# A minibinder on the strand of a bacterial lipoprotein

## The starting design and how it sits

The target is a bacterial protein containing an ABC-type transport auxiliary lipoprotein component domain, and the binder is a 75-residue miniprotein.

Target sequence: MRIILFSLLLVLAGCSSQPQVTTYFLGKAPQATSETRATSHLRQCQWRLAGVEMADFLAGNGLVYQVSNHELAIARQHLWAGDITEQIKVKMVSLLANECPREASVNIPAQQPLTLTLSFNEFHGRYSGDALIGGHWRISKTSGEQVLQADFHYDVPLTSDGYPALVESLSLGLEKLARDIDAGIASLNLTSEQSLASTR

Starting binder sequence: MRYRLEFFDDERGRRAEATIDAEDAREAVLRFLERQGILRRGRDSYQVQSFIDDAIYASVRVNGRFYRFRLEEEQ

Backbone model:
Amino acid sequence: MRIILFSLLLVLAGCSSQPQVTTYFLGKAPQATSETRATSHLRQCQWRLAGVEMADFLAGNGLVYQVSNHELAIARQHLWAGDITEQIKVKMVSLLANECPREASVNIPAQQPLTLTLSFNEFHGRYSGDALIGGHWRISKTSGEQVLQADFHYDVPLTSDGYPALVESLSLGLEKLARDIDAGIASLNLTSEQSLASTR
Amino acid sequence: MRYRLEFFDDERGRRAEATIDAEDAREAVLRFLERQGILRRGRDSYQVQSFIDDAIYASVRVNGRFYRFRLEEEQ
């Protein structure tokens, strides 16, 4: 009887449930308005963000946390909503634009812009209740000559338990990074300068 | 390598000198800041920025506080 085989196959198909997966995104920083830019101390931004690199274990889909001195865990049910490297790039472009507003720059004469690159080797939670954001950034001329390099390490406490608080603290670490990059670039004083900041 | 460093805390008007053995200038300034009780690695946020001119110059921000250094390699 062929009917009994059909009924048996139908019964085997019905008993699967999947665990809930939560996805997270960093989002963009709010942009400064034109009116706000008109009232701030404006500085020409002579750089562009050329790239973001991440250590391989950070660049995957799962959120990362350190569970002990020598052990990392990659979450299976708490994932980045898309490529985390691209999300960081988008976030940093927005944050850096707020730090150094671009005033109607479409009419600025052609320049050899400085190139900013970012590299992350920390972008994860830690069992002690904090988020770690670390790596280095570099400013180079179009020729490839390095002008400035900085190494960074931010330790940002979580305000509560869980992955939403981790994402928030990681986002705060990127905000600190953007401010420190802007401050570092501002200290270059790229104009010829009779009162060069001496290190006396 | 052995570094002779000069330390400047402009906000508090403090200066110091030290000799530090380290792999590079970045590590030298971080070890100095640890010795001074200013930096606790694994707990504090920091950024180290450096450039080379007639000597190695470094700027370090630790939890928002700003410090400057001048370093030279010895021998």
């Amino acid at each position: 009887m062929r009917i009994i085989l059909f009924s048996l196959l139908l019964v085997l198909a019905g008993c699967s449930s999947q665990p809930q997966v939560t996805t997270y995104f960093l989002g963009k920083a709010p942009q400064a308005t034109s009116e706000t830019r008109a009232t701030s101390h404006l500085r020409q931004c002579q750089w562009r963000l050329a790239g973001v690199e991440m250590a391989d274990f950070l660049a995957g889909n799962g959120l990362v946390y350190q569970v002990s001195n020598h052990e990392l865990a990659i979450a299976r049910q708490h994932l980045w909503a898309g490529d985390i490297t691209e999300q960081i790039k988008v976030k940093m472009v927005s944050l850096l634009a707020n730090e150094c507003p671009r005033e109607a720059s479409v009419n600025i004469p052609a320049q050899q812009p400085l190139t900013l690159t970012l590299s992350f080797n920390e972008f994860h939670g830690r069992y002690s209740g904090d988020a770690l954001i670390g790596g280095h950034w570099r400013i180079s001329k179009t020729s490839g000559e390095q002008v400035l390099q900085a190494d960074f390490h931010y330790d940002v406490p979580l305000t509560s338990d869980g992955y939403p608080a981790l994402v928030e603290s990681l986002s705060l670490g990127l905000e600190k990074l953007a401010r420190d990059i802007d401050a570092g670039i501002a200290s270059l004083n790229l104009t010829s300068e009779q009162s060069l900041a001496s290190t006396r | 390598m052995r570094y002779r460093l000069e330390f400047f805390d402009d906000e508090r008007g403090r200066r110091a000198e030290a000799t530090i053995d380290a792999e590079d200038a970045r590590e030298a300034v971080l070890r100095f800041l640890e010795r001074q009780g200013i930096l606790r690695r694994g707990r504090d946020s920091y950024q180290v920025q450096s450039f080379i001119d007639d000597a190695i110059y470094a700027s370090v921000r630790v939890n928002g506080r700003f410090y400057r250094f001048r370093l030279e390699e010895e021998q």

Nothing here is measured in a laboratory: every structure is modelled, and every effect is judged from the predicted interface.

The binder lays its strand 3 alongside a strand of the target, as one strand joins another in a β-sheet. The backbones of binder Tyr46 and Val48 hydrogen-bond to those of target His153 and Asp151. Binder Gln47 reaches toward target Trp137 and the helix carrying Asp180, while binder Gln49 rests against target Leu148 and hydrogen-bonds to Ser187.

In the preceding binder loop, the Gly42 backbone bonds to target Arg126, and Ser45 meets target Tyr154 and Asp155. Arg26, on binder helix 1, leans on target Asp151. Each variant is compared with the running best, which at first is this starting design.

## The loop leading into strand 3

With Ser45Asn in place, predicted binding falls sharply. The binder's serine lies against target Tyr154 and hydrogen-bonds to the backbone of Asp155, whereas the asparagine variant cannot be placed on the target with confidence. Asparagine also forms hydrogen bonds, but its larger amide may not fit where a small hydroxyl does. Ser45 stays.

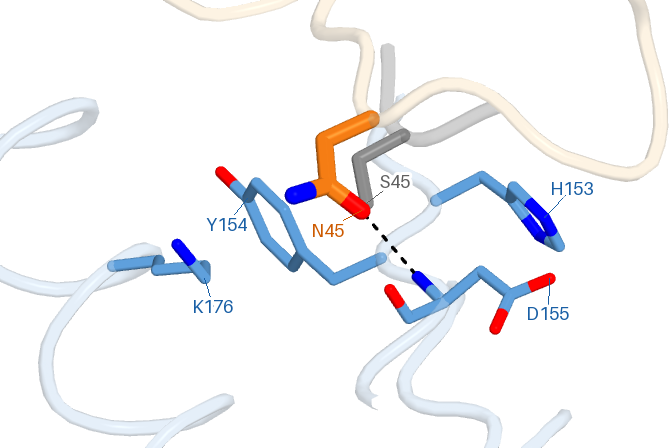
Ser45Asn beside target His153, Tyr154, Asp155 and Lys176, with the old side chain gray, the new one orange and target residues blue. The close-ups each come from a single predicted structure, whose polar contacts are dashed; a bond that most other predictions lack is treated as absent in the text.

Should Asp44Tyr be adopted, the target is expected to be held far more weakly. Binder Asp44 only grazes target His153 and Asp155, yet with tyrosine no reliable binding arrangement emerges. Such light contacts do not explain the loss, though a bulky ring might disturb the loop's shape. The edit is dropped.

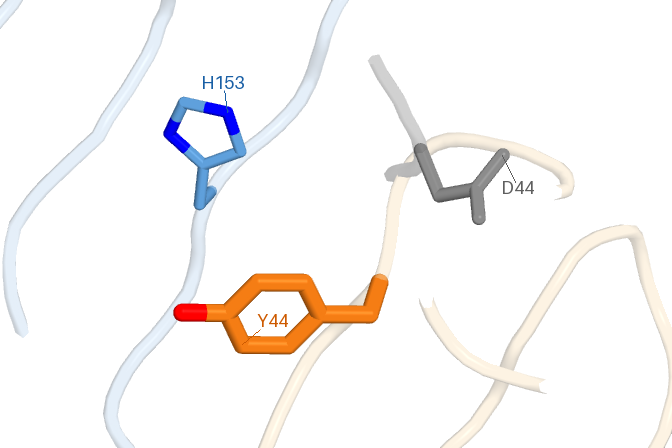
Asp44Tyr near target His153, with the variant overlaid on the earlier design's pose.

## The paired strand and its surroundings

The predicted outcome of Ser50Leu is no real change in binding to the target. Binder Ser50, on strand 3, brushes target Leu148 and Gln149. The leucine variant docks differently, with the backbone at this position bonding to target Asp161 and Gly162. A similar outcome can therefore conceal a different interface, and it does not show that leucine suits the original site. The running best is unchanged.

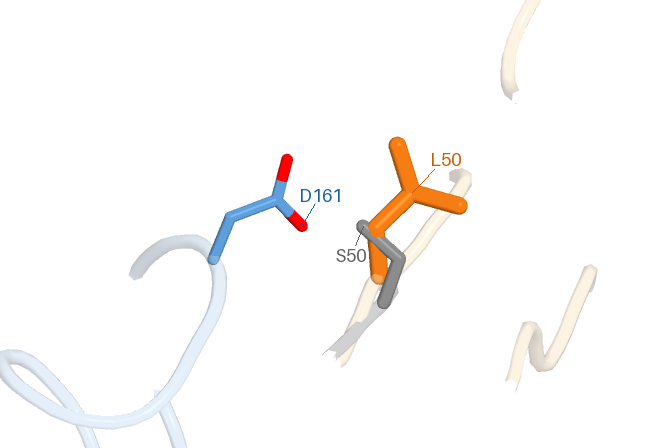
Ser50Leu near target Asp161, with the old binder overlaid on the new pose.

For the Val48Ile variant, modelled binding persists about unchanged. Either binder residue pairs with target Asp151 through the backbone, and isoleucine adds some side-chain contact with it. Both are β-branched and comfortable in strands, which may be why they serve equally well. Val48 is kept.

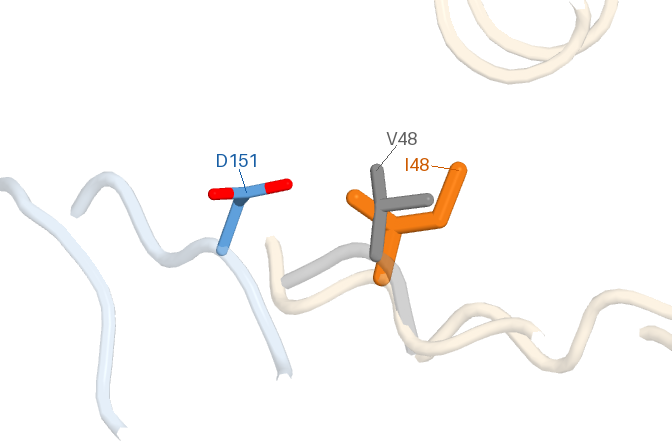
Val48Ile beside target Asp151.

With Arg68Glu in place, predicted binding stays level. This position on binder strand 5 has no lasting contact with the target before or after, which probably explains why even a charge reversal goes unnoticed. The edit is not carried forward.

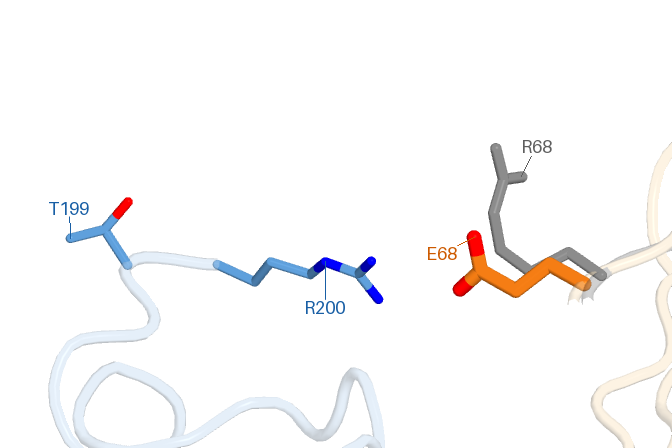
Arg68Glu, drawn with target Thr199 and Arg200.

Should Arg43Leu be adopted, the model expects a much weaker hold on the target. Binder Arg43, in the loop before strand 3, has only a glancing contact with target Asp155, but the leucine variant finds no convincing placement. Losing a positive charge near that aspartate may matter, as may putting a hydrophobic group in a polar loop; the contacts do not settle it. Arg43 remains.

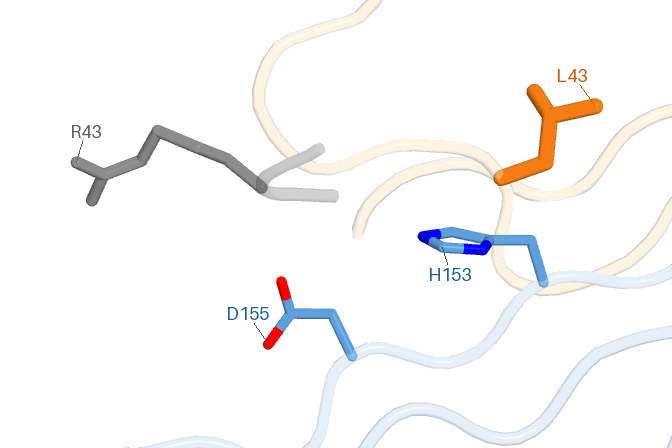
Arg43Leu near target His153 and Asp155, with the variant overlaid on the earlier design's pose.

## The site beside Trp137 and the supporting fold

The computed outcome of Gln47Trp is a large loss of binding. Binder Gln47 hydrogen-bonds to target Trp137 and Tyr154 and nestles among Trp137, Ala150, Phe152 and Asp180. With tryptophan, the model loses confidence in how the proteins meet. Although the site has aromatic walls, it appears too confined for a large, rigid indole. The edit is discarded.

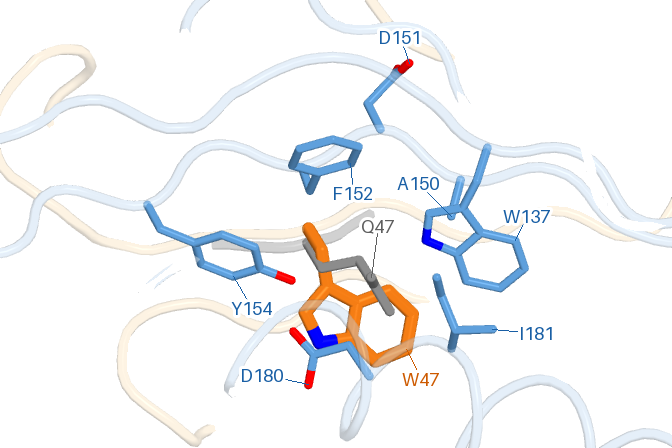
Gln47Trp among target Trp137, Ala150, Asp151, Phe152, Tyr154, Asp180 and Ile181.

For the Phe8His variant, predicted binding is essentially unchanged. Neither ring, on binder strand 1, keeps any contact with the target, so making it more polar has no evident bearing on the interface. Phe8 stays.

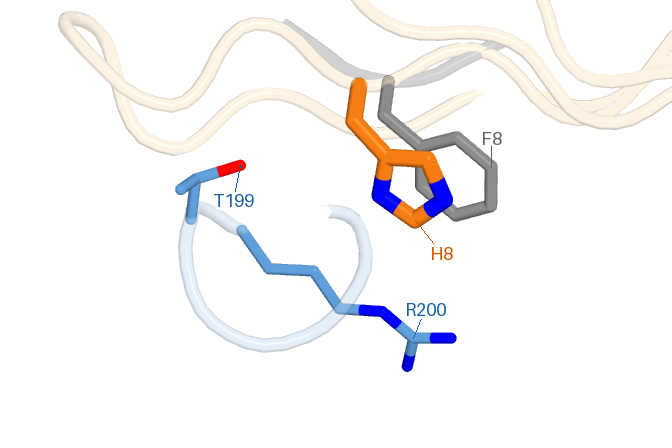
Phe8His, drawn with target Thr199 and Arg200.

With Gln47Asn in place, predicted binding rises greatly. The binder's asparagine keeps the hydrogen bond to target Trp137 and the contact with Asp180, while giving up glutamine's bond to Tyr154 and its close fit against Trp137, Ala150 and Phe152.

Fewer contacts thus accompany a better result. A plausible reading, consistent with the tryptophan variant, is that space is tight: an amide shorter by one methylene still reaches Trp137 and lets the strands settle together. In this design, binder Ser50 also pairs backbone to backbone with target Gln149. The variant becomes the running best.

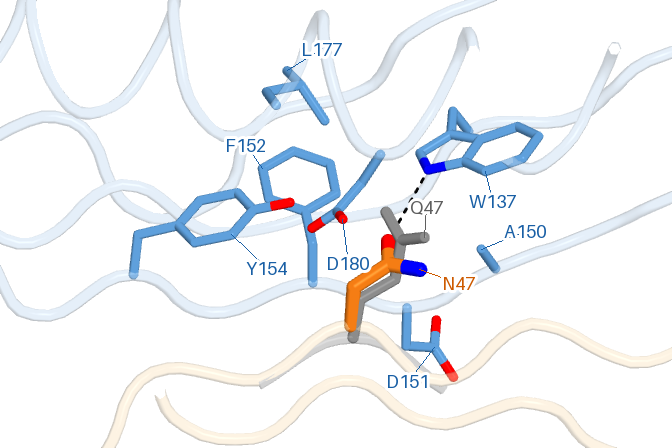
Gln47Asn among target Trp137, Ala150, Asp151, Phe152, Tyr154, Leu177 and Asp180.

Should Asp10Asn be adopted, the target is predicted to be held more weakly. This binder loop position makes no persistent contact with the target as either acid or amide, so the contacts leave the decline unexplained. Asp10 is retained.

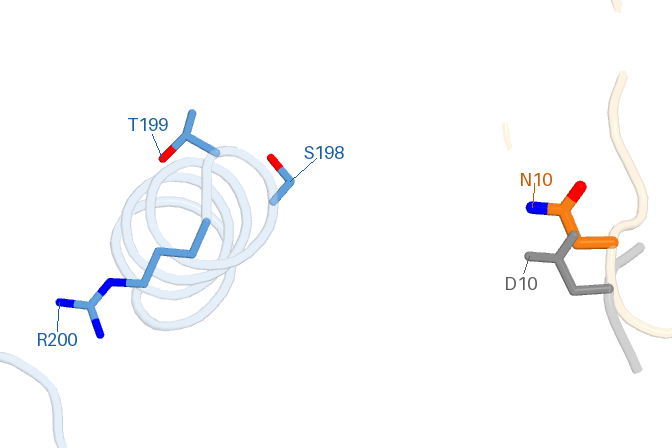
Asp10Asn, drawn with target Ser198, Thr199 and Arg200.

The modelled outcome of Ser50Val is a steep loss of binding. The backbone pairing between binder Ser50 and target Gln149 disappears, and valine makes no stable contact in its place. The binder shifts, and its Asn47 loses the hydrogen bond to target Trp137.

Leucine here also moved the binder, although in an earlier design and without a predicted cost. Together the two variants suggest that a small polar residue preserves this docking arrangement better than a hydrophobic one. Ser50 stays.

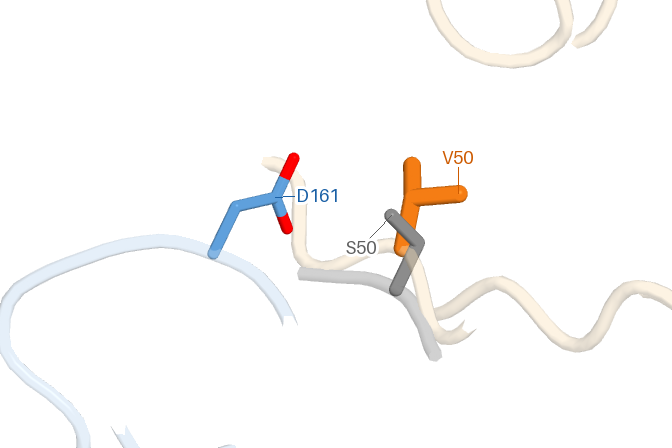
Ser50Val, drawn with target Asp161 and with the old binder overlaid on the new pose.

For the Ser59Asn variant, predicted binding improves. Neither residue, on binder strand 4, is in regular contact with the target, so no direct interaction accounts for the gain. An effect through the binder's own fold is possible but unproven. The running best now carries Gln47Asn + Ser59Asn.

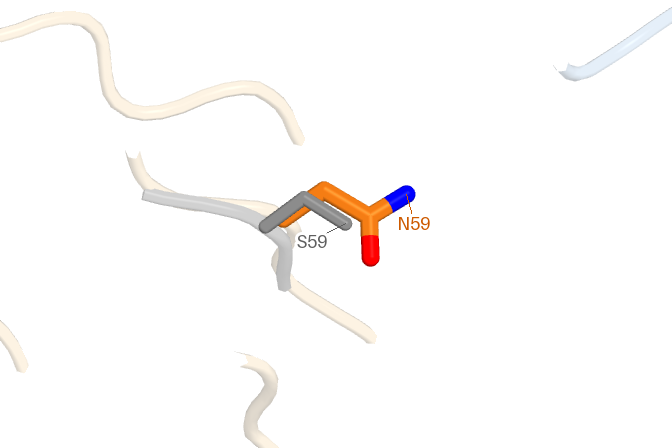
Ser59Asn, with no target residue close enough to be drawn.

## The flanks of the paired strand

With Ser45Asp in place, computed binding falls sharply. The binder's serine touches target Tyr154 and bonds to the Asp155 backbone, while the aspartate variant has no dependable docked position. Repulsion from Asp155 could contribute, but neutral asparagine fared very poorly too. The simpler inference is that this spot needs the small size and bonding geometry of serine, which is kept.

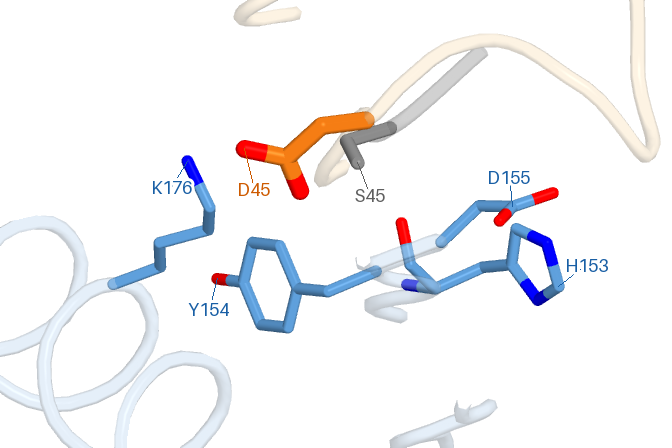
Ser45Asp near target His153, Tyr154, Asp155 and Lys176, with the variant overlaid on the earlier design's pose.

Should Ala25Glu be adopted, the target is expected to be held more tightly. Alanine, on binder helix 1, makes no sustained contact, but the longer glutamate hydrogen-bonds to target Gln149. Neighbouring binder Arg26 now also bonds to Gln149 and lies against it.

A glutamine amide can both donate and accept hydrogen bonds, so it suits this acidic and basic pair. The new contacts seem to outweigh any repulsion from binder Asp24, which comes close to the similarly charged target Asp151. The edit joins the running best.

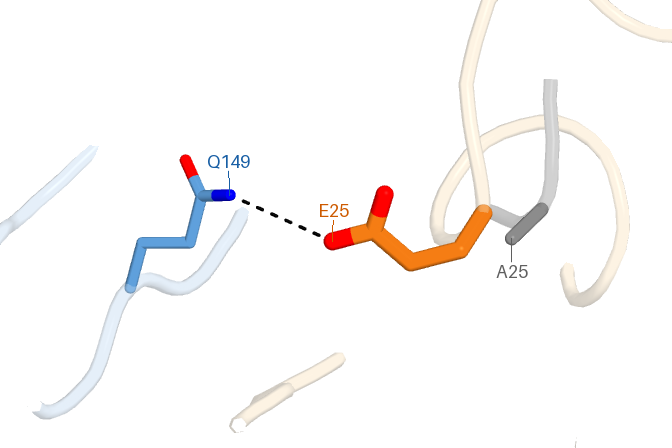
Ala25Glu beside target Gln149.

The predicted outcome of Gly42Val is a large loss of binding. The backbone of binder Gly42 hydrogen-bonds to target Arg126, and with valine no trustworthy complex is modelled. Glycine can adopt backbone angles that a β-branched residue resists, so the loop may no longer bend as it needs to. Gly42 remains.

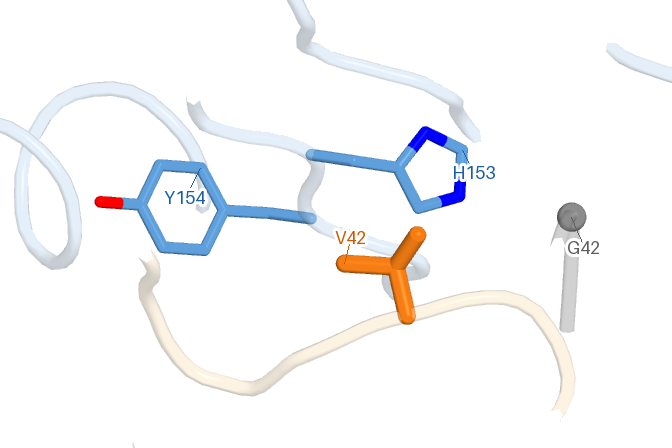
Gly42Val near target His153 and Tyr154, with the variant overlaid on the earlier design's pose.

## What this target wants from a binder

The best design overall is Ala25Glu + Gln47Asn + Ser59Asn. Its interface is modelled with confidence, and its predicted binding is far better than that of the starting design.

Final binder sequence: MRYRLEFFDDERGRRAEATIDAEDEREAVLRFLERQGILRRGRDSYNVQSFIDDAIYANVRVNGRFYRFRLEEEQ

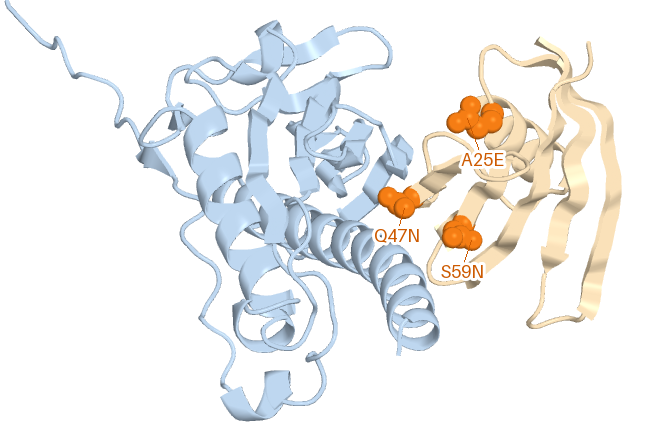
The whole final complex, with the target pale blue, the binder pale orange and the side chains that differ from the start shown as orange spheres.

The predictions favor a binder built around strand pairing, with the backbones of its Tyr46, Val48 and Ser50 bonded to target His153, Asp151 and Gln149. Valine and isoleucine both serve at binder position 48, while serine at 50 best preserves the arrangement. At 47 they favor a short amide that reaches target Trp137. Binder Gln49 and Phe51 cover target Leu148, and binder Arg61 forms a salt bridge with target Asp180, though no variant tests these residues.

On the flanks, the predictions favor keeping the binder loop as Gly42, Arg43, Asp44 and Ser45. They also favor polar side chains on helix 1, where Glu25 and Arg26 share target Gln149 and Arg26 forms a salt bridge with target Asp151. Away from the interface, binder Asn59 and Asp10 are preferred for reasons the contacts do not reveal.

The changes to avoid, by these predictions, are a bulky ring at binder position 47, valine at 50, anything tried in place of the small serine at 45, and hydrophobic or aromatic replacements at 42 to 44.